The target is a fibronectin type III domain-containing protein from Microbacteriaceae, possibly just one domain of it. The site is a stretch of β-strands and their adjoining loops, and the binder is a 125-residue nanobody, numbered sequentially rather than by an antibody scheme.

Target sequence: MGLTAETGGGSGEVLLRWTQNPEPDVVSYIVLRATTPGGSLTQIGTVSRLEVTQFQYVPFVDSQATVAYYRVRAVDSAGQEGPKSTEVCGAAPGFSC

Starting nanobody: QVQLVESGGGVVQTGDSLMLSCTVSGHISSINFTGWFRQTPRKQREFVAAIYIRFGFAIYGNSVKGRFTVSRDNAKNMVYLRMNSLKPEDTAVYFCAVWNNWSYVGSLAEAVDYWGQGTQVTVSS

Predicted structure:
Amino acid sequence: MGLTAETGGGSGEVLLRWTQNPEPDVVSYIVLRATTPGGSLTQIGTVSRLEVTQFQYVPFVDSQATVAYYRVRAVDSAGQEGPKSTEVCGAAPGFSC
Amino acid sequence: QVQLVESGGGVVQTGDSLMLSCTVSGHISSINFTGWFRQTPRKQREFVAAIYIRFGFAIYGNSVKGRFTVSRDNAKNMVYLRMNSLKPEDTAVYFCAVWNNWSYVGSLAEAVDYWGQGTQVTVSS
């Protein structure tokens, strides 16, 4: 999946990106955030599968961050959730991991 | 309130290039993405291209990657779509759009917060 996190351009922003799963039955992605490494995860958004090439990134912006720890998981057409991605630290402008 | 005004549409021939422009005005503080969708009769709006408004990260729909380029001019609050190697299949009404994130339930266009009025592009064979 290749989750990455970059400091966004605006206050509180972290830009998340990942590549879409090749499986055609994946319909969406759940974006998860923790405030500490390995900490309790909160769902902060859901992103639809995009009609883009499988190698283009799917973007998501967390606008309420300072330093946060993210994972993403895919959801299939039957509503089944896949494994969580590896954890990635992201930091908003003025903060660092 | 955000207002979007498209321009640059018209009639061109297969293989031609065309550039669409969109002026974005109003309160954009909760907007992260600006981009383009298109619609033909009897079809839902199709995603064409998007750009993250903070810097030049762009994403393209399957049918236009390699031929179209989205860009922005933040000083002028302008978003552009340069369309190269146009085909008859590119004939559509093109809509400028802005949104926060791709939170989707139903159609892809449901994430869009504000739409422009659309500009017609017609590609003759």

At the outset, the nanobody's CDR1 rests on target P59 and V61. CDR2 reaches target G9, E13 and L15, with a salt bridge from binder R54 to E13. CDR3 lies along target T46, S48 and L50 and also touches P59 to V61, while framework residues meet the loop around target V52.

All structures and changes in binding described here are computed, not measured. Each round alters the working design, meaning the best one so far, and is compared with it.

## Round 1: N101R

N101R is predicted to be strongly unfavorable for binding. In CDR3, N101 packs against target F60 and hydrogen bonds to the backbone of V61. With arginine, the complex has no reliable pose. The longer, charged side chain may fit poorly in this particular setting, and the starting design stays.

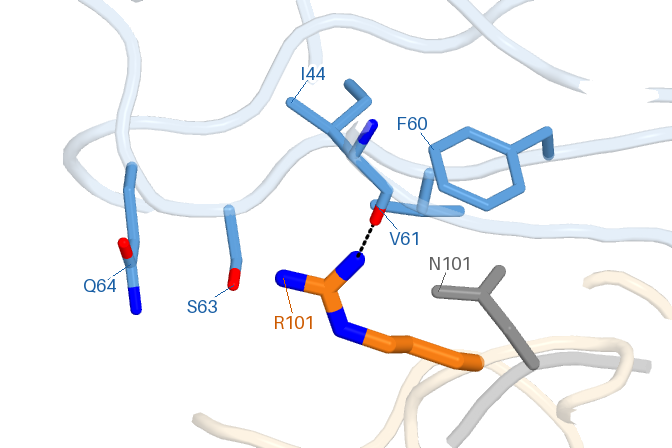
N101R near target I44, F60 and V61, with the old side chain in gray, the new one in orange and target residues in blue. These views use one predicted model apiece and draw its polar contacts as dashes; the discussion ignores those that don't recur across predictions.

## Round 2: F33L

With F33L, predicted affinity falls sharply. The CDR1 phenylalanine lies against target P59 and V61, and the leucine variant cannot be placed with confidence. Aromatic rings stack well on proline, so ring shape probably matters beyond hydrophobicity alone. F33 is kept.

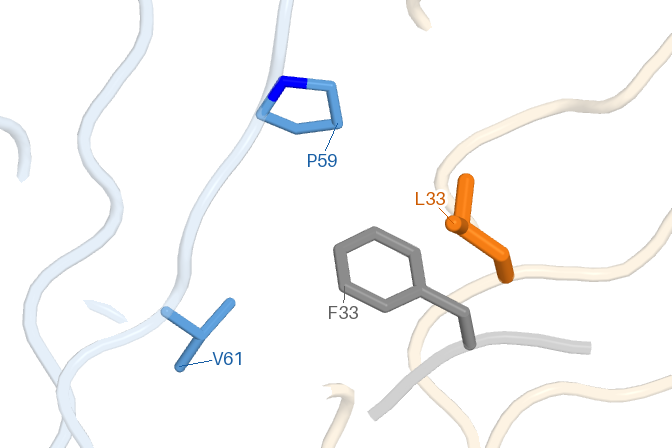
F33L beside target P59 and V61.

## Round 3: F55L

F55L probably binds more tightly than the working design, by the prediction. The CDR2 phenylalanine packs on target L15, whereas leucine settles against G8 and G9. Glycines leave their backbone exposed, and a smaller aliphatic side chain may fit that surface more closely. Binder I59 loses its contact with target Q56, but F55L is carried forward.

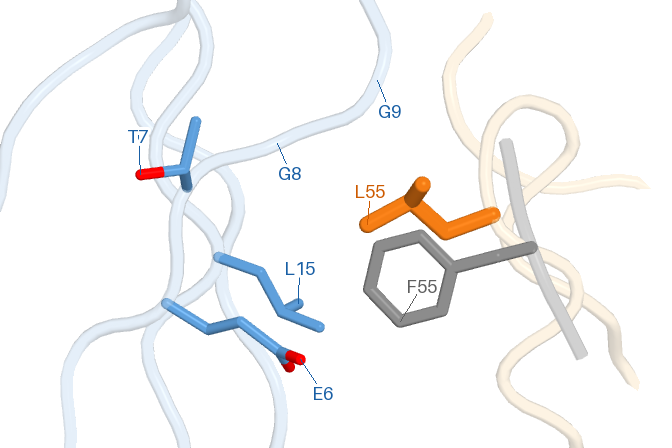
F55L near target G8, G9 and L15.

## Round 4: G106F

G106F is expected to be highly unfavorable for binding. The backbone of this CDR3 glycine hydrogen bonds to target S48, and no dependable pose emerges with phenylalanine. A ring could crowd the target or deny the loop a conformation that glycine allows. G106 stays.

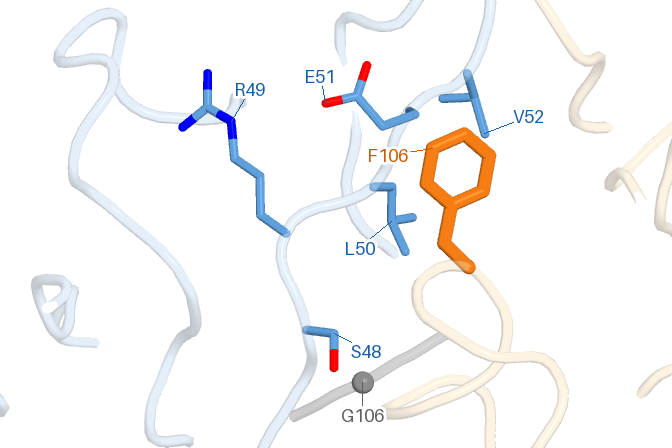
G106F near target S48 to V52, with the variant laid onto the earlier design's pose.

## Round 5: N32I

For N32I, computed affinity goes up. Both residues pack on target V61 from CDR1, but isoleucine is plausibly the better partner for that nonpolar side chain.

CDR3 also readjusts. Binder W102 gains packing on target V47 and a hydrogen bond to the P59 backbone, and S103 bonds to the backbone of target T46. Binder N101 lets go of target F60 and V61. The benefit may therefore be partly indirect. N32I joins the working design.

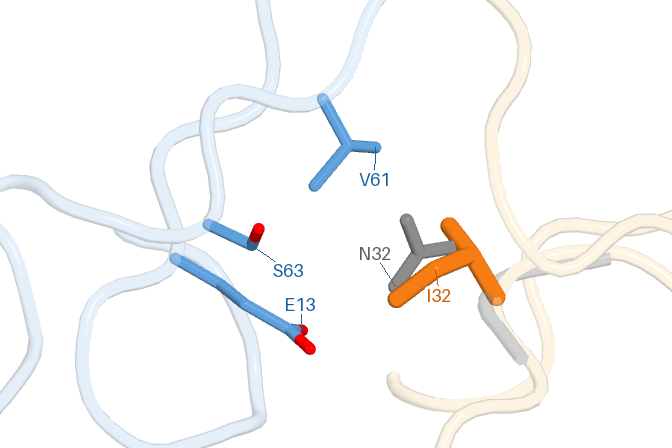
N32I near target E13, V61 and S63.

## Round 6: S107L

S107L is predicted to bind far more loosely than the working design. This CDR3 serine makes no steady contact with the target, yet leucine leaves the pose uncertain. The contacts do not explain the loss, though a disturbed loop shape is possible. Serine is retained.

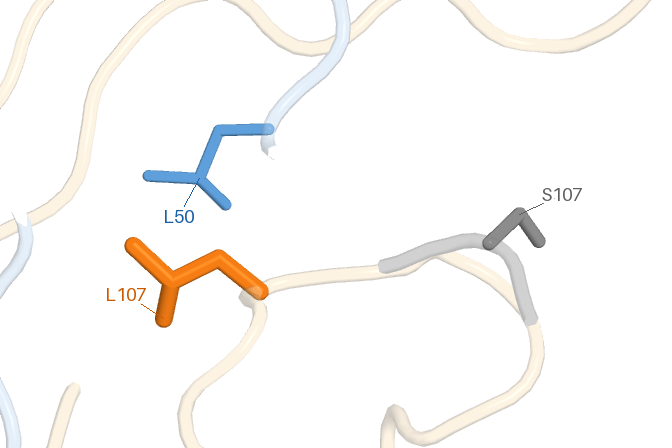
S107L near target L50, with the variant laid onto the earlier design's pose.

## Round 7: Y104T and G106F

Together, Y104T and G106F are strongly unfavorable for predicted binding. Binder Y104 pairs its backbone with target T46 and S48 and packs on V47 and S48, while G106 also bonds to S48. The double variant has no trustworthy pose. G106F has already had that effect alone, so the result says little about threonine. Neither is adopted.

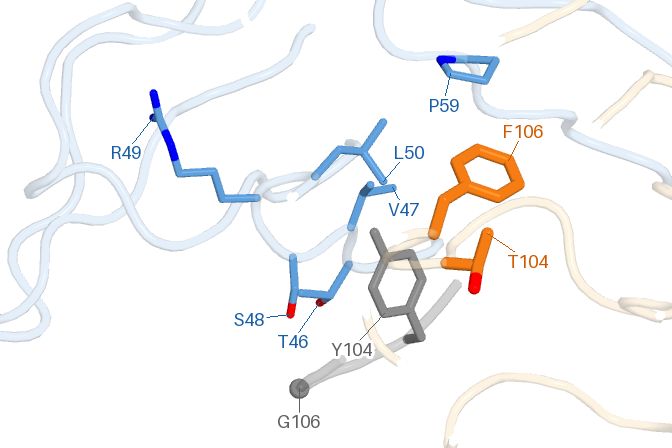
Y104T and G106F near target T46 to L50 and P59, with the variant laid onto the earlier design's pose.

## Round 8: L108N

L108N sends modelled affinity steeply down. The CDR3 leucine packs against target L50, and with asparagine the nanobody finds no convincing placement. A polar amide is likely a poor replacement in a contact between hydrocarbon side chains. The substitution is dropped.

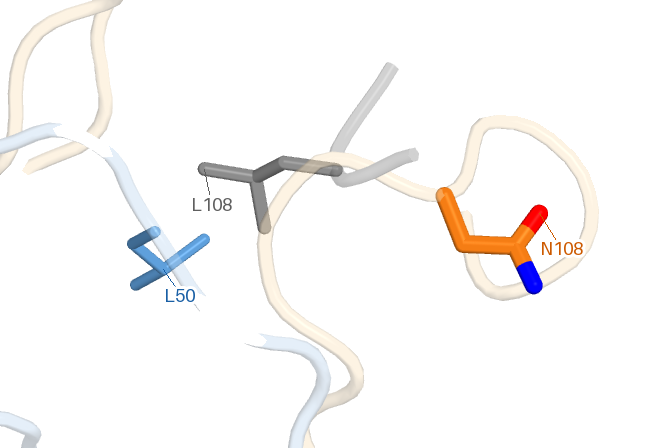
L108N beside target L50.

## Round 9: Y52L

Y52L comes out much weaker than the working design in the prediction. In CDR2, the tyrosine packs on target G8, L15 and V61 and hydrogen bonds to E13 and the G9 backbone. Leucine yields no reliable pose. It lacks both the ring and the hydroxyl, and either loss could be responsible. Y52 stays.

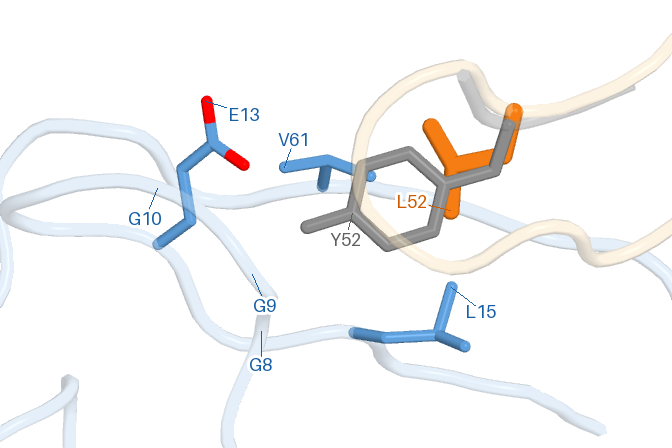
Y52L among target G8 to G10, E13, L15 and V61, with the variant laid onto the earlier design's pose.

## Round 10: Y104L

Y104L is about neutral for predicted binding. The tyrosine's hydrogen bonds and packing along target T46 to S48 give way to a leucine that only grazes T46, and binder Y52 loses target G8. Meanwhile, binder N62 gains a backbone bond with target E51, and binder S103 packs on target G45.

These gains may offset the losses. Despite its extensive contacts, the tyrosine appears replaceable, but with no clear advantage to leucine it remains.

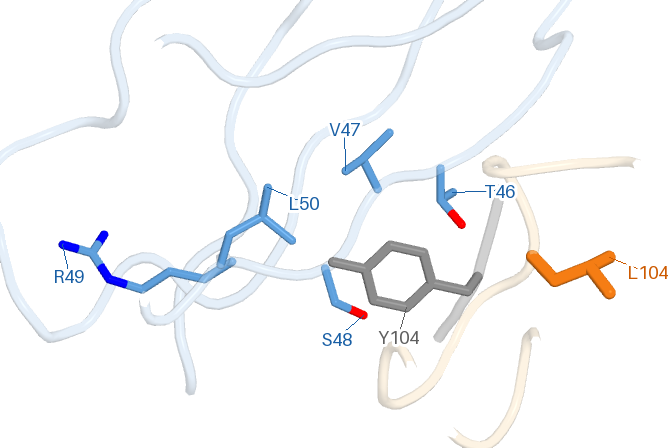
Y104L along target T46 to L50.

## Round 11: N101R and L108V

With N101R and L108V together, predicted affinity rises. Binder N101 has no steady target contact by this stage, and arginine reaches out to hydrogen bond with the backbone of target I44. V108 preserves the nonpolar packing on target L50. Binder Y52 loses target G8, and W102 loses target V47.

Arginine fared badly in round 1, but there it replaced an asparagine engaged with the target. That difference, or the accompanying valine, may explain the reversal. Neither substitution is tested alone in this background, so the gain belongs to the pair, and both are carried forward.

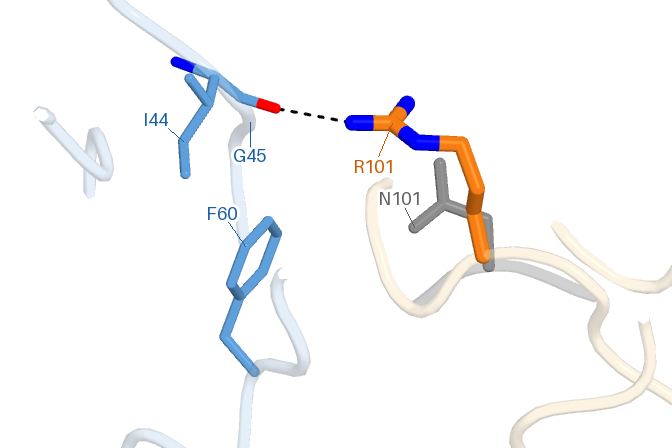
N101R near target I44, G45 and F60.

## Round 12: I59F

I59F is expected to bind less tightly than the working design. The CDR2 isoleucine packs on target P59, and phenylalanine keeps that contact while adding L50. The contacts alone do not account for the decline, although the ring may be too bulky here. I59 is kept.

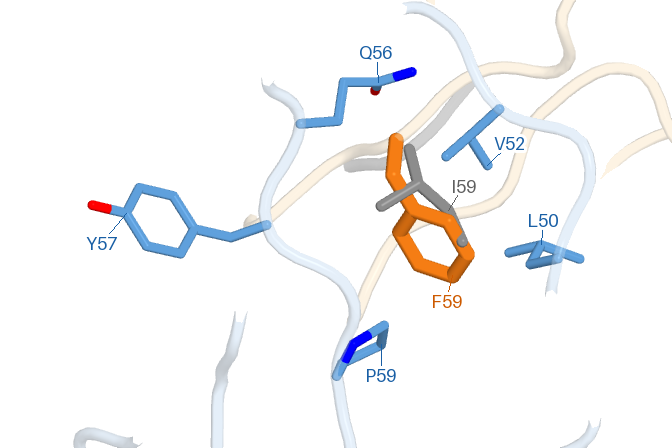
I59F near target L50, V52, Q56, Y57 and P59.

## Round 13: I32G

I32G is computed to be very unfavorable for binding. Glycine gives up the packing on target V61. Binder L55 also leaves target G8 and G9, and W102 loses its bond to the target P59 backbone, while binder F57 picks up target L15. Together with round 5, this suggests that isoleucine helps seat the neighboring loops as well as covering V61. It stays.

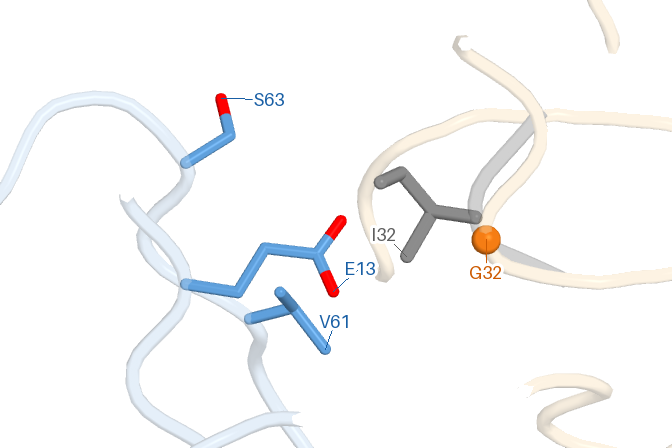
I32G near target E13, V61 and S63.

## Round 14: L55M and Y104P

L55M with Y104P brings a large drop in predicted affinity. Methionine keeps the leucine's contacts with target G8 and G9 and adds E6. Proline retains packing on target V47 but none of the tyrosine's hydrogen bonds to T46 and S48. Binder R101 also releases target I44, and W102 releases target P59.

Leucine at 104 lost those same hydrogen bonds at little cost, so proline's rigid backbone may be doing further harm to CDR3. A contribution from methionine cannot be excluded, and both are discarded.

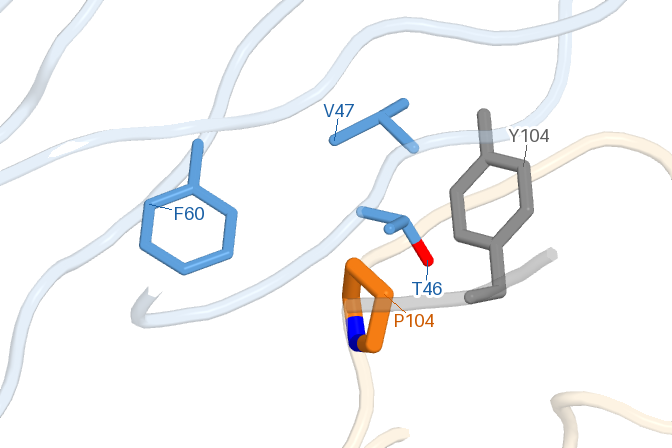
Y104P near target T46, V47 and F60, with the old binder laid onto the new pose.

## Round 15: W102R and S103I

W102R with S103I is modelled as far weaker than the working design. Tryptophan packs on target P59 and bonds to its backbone, whereas arginine lies against D62 and bonds to Q64. Isoleucine trades the serine's bond to the target T46 backbone for glancing contact with I44 to T46 and F60.

The pose shifts, breaking binder R101's bond to target I44 and Y104's backbone pairing with target T46 and S48. CDR3 seems to lose its alignment with the strand, though the cause cannot be assigned to one substitution. Neither is kept.

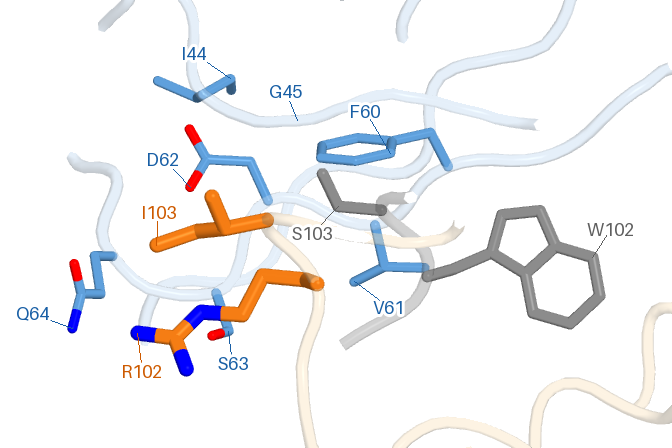
W102R and S103I near target I44, G45 and F60 to Q64, with the old binder laid onto the new pose.

## Round 16: Y52F and S103D

The combination of Y52F and S103D is predicted to be severely unfavorable for binding, and its pose is unresolved. Phenylalanine lacks the hydroxyl available to bond with target G9 and E13. Aspartate replaces a serine bonded to the target T46 backbone with a charged group that normally cannot donate a hydrogen bond. Either could be damaging, and the working design is unchanged.

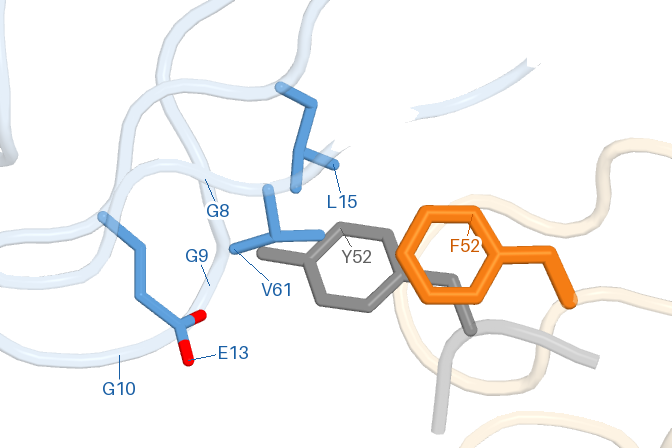
Y52F among target G8 to G10, E13, L15 and V61.

## Round 17: S103H

With S103H, computed affinity declines. Histidine packs on target F60 but gives up the serine's hydrogen bond to the T46 backbone. A small hydroxyl side chain apparently suits this position better than a ring, so S103 remains.

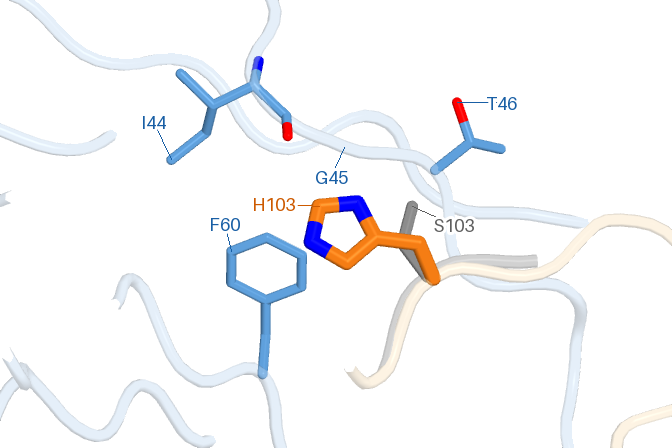
S103H near target I44 to T46 and F60.

## The resulting design

The best design is the one from round 11, carrying N32I, F55L, N101R and L108V. It is predicted to bind far better than the starting nanobody, with a confidently modelled interface.

Final sequence: QVQLVESGGGVVQTGDSLMLSCTVSGHISSIIFTGWFRQTPRKQREFVAAIYIRLGFAIYGNSVKGRFTVSRDNAKNMVYLRMNSLKPEDTAVYFCAVWNRWSYVGSVAEAVDYWGQGTQVTVSS

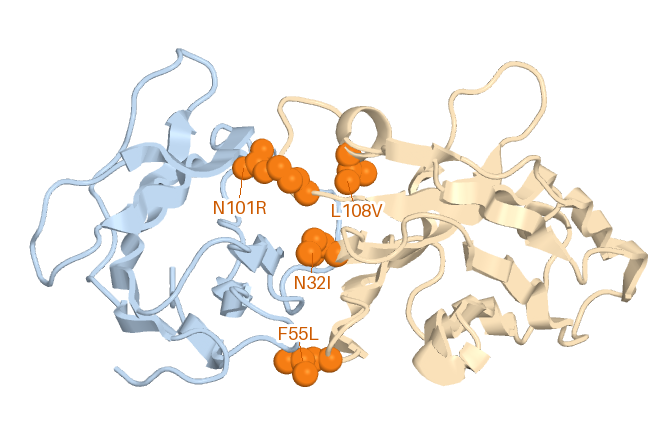
The whole final complex, with the target in pale blue, the binder in pale orange and side chains that differ from the start as orange spheres.

## What the target wants

The predictions favor nonpolar cover over target P59 and V61, supplied by isoleucine at binder 32, an aromatic ring at 33 and isoleucine rather than phenylalanine at 59. Binder W102 also sits here, though it is never changed alone. Around target G8, G9 and E13, they favor tyrosine at binder 52 and leucine over phenylalanine at 55. The salt bridge from binder R54 persists but is untested.

Along target I44 to S48, the favored CDR3 bonds to the target's backbone, with a small hydroxyl side chain at 103 and glycine at 106. Position 104 accepts tyrosine or leucine. Arginine at 101 is supported only alongside valine at 108 in the improved background, and 108 should stay aliphatic against target L50.

The predictions argue against bulk at binder 103, 106 and 107, a polar amide at 108, glycine at 32 and leucine at 33 or 52. Proline at 104 and charged residues at 102 or 103 are suspect, although they appear only in paired substitutions.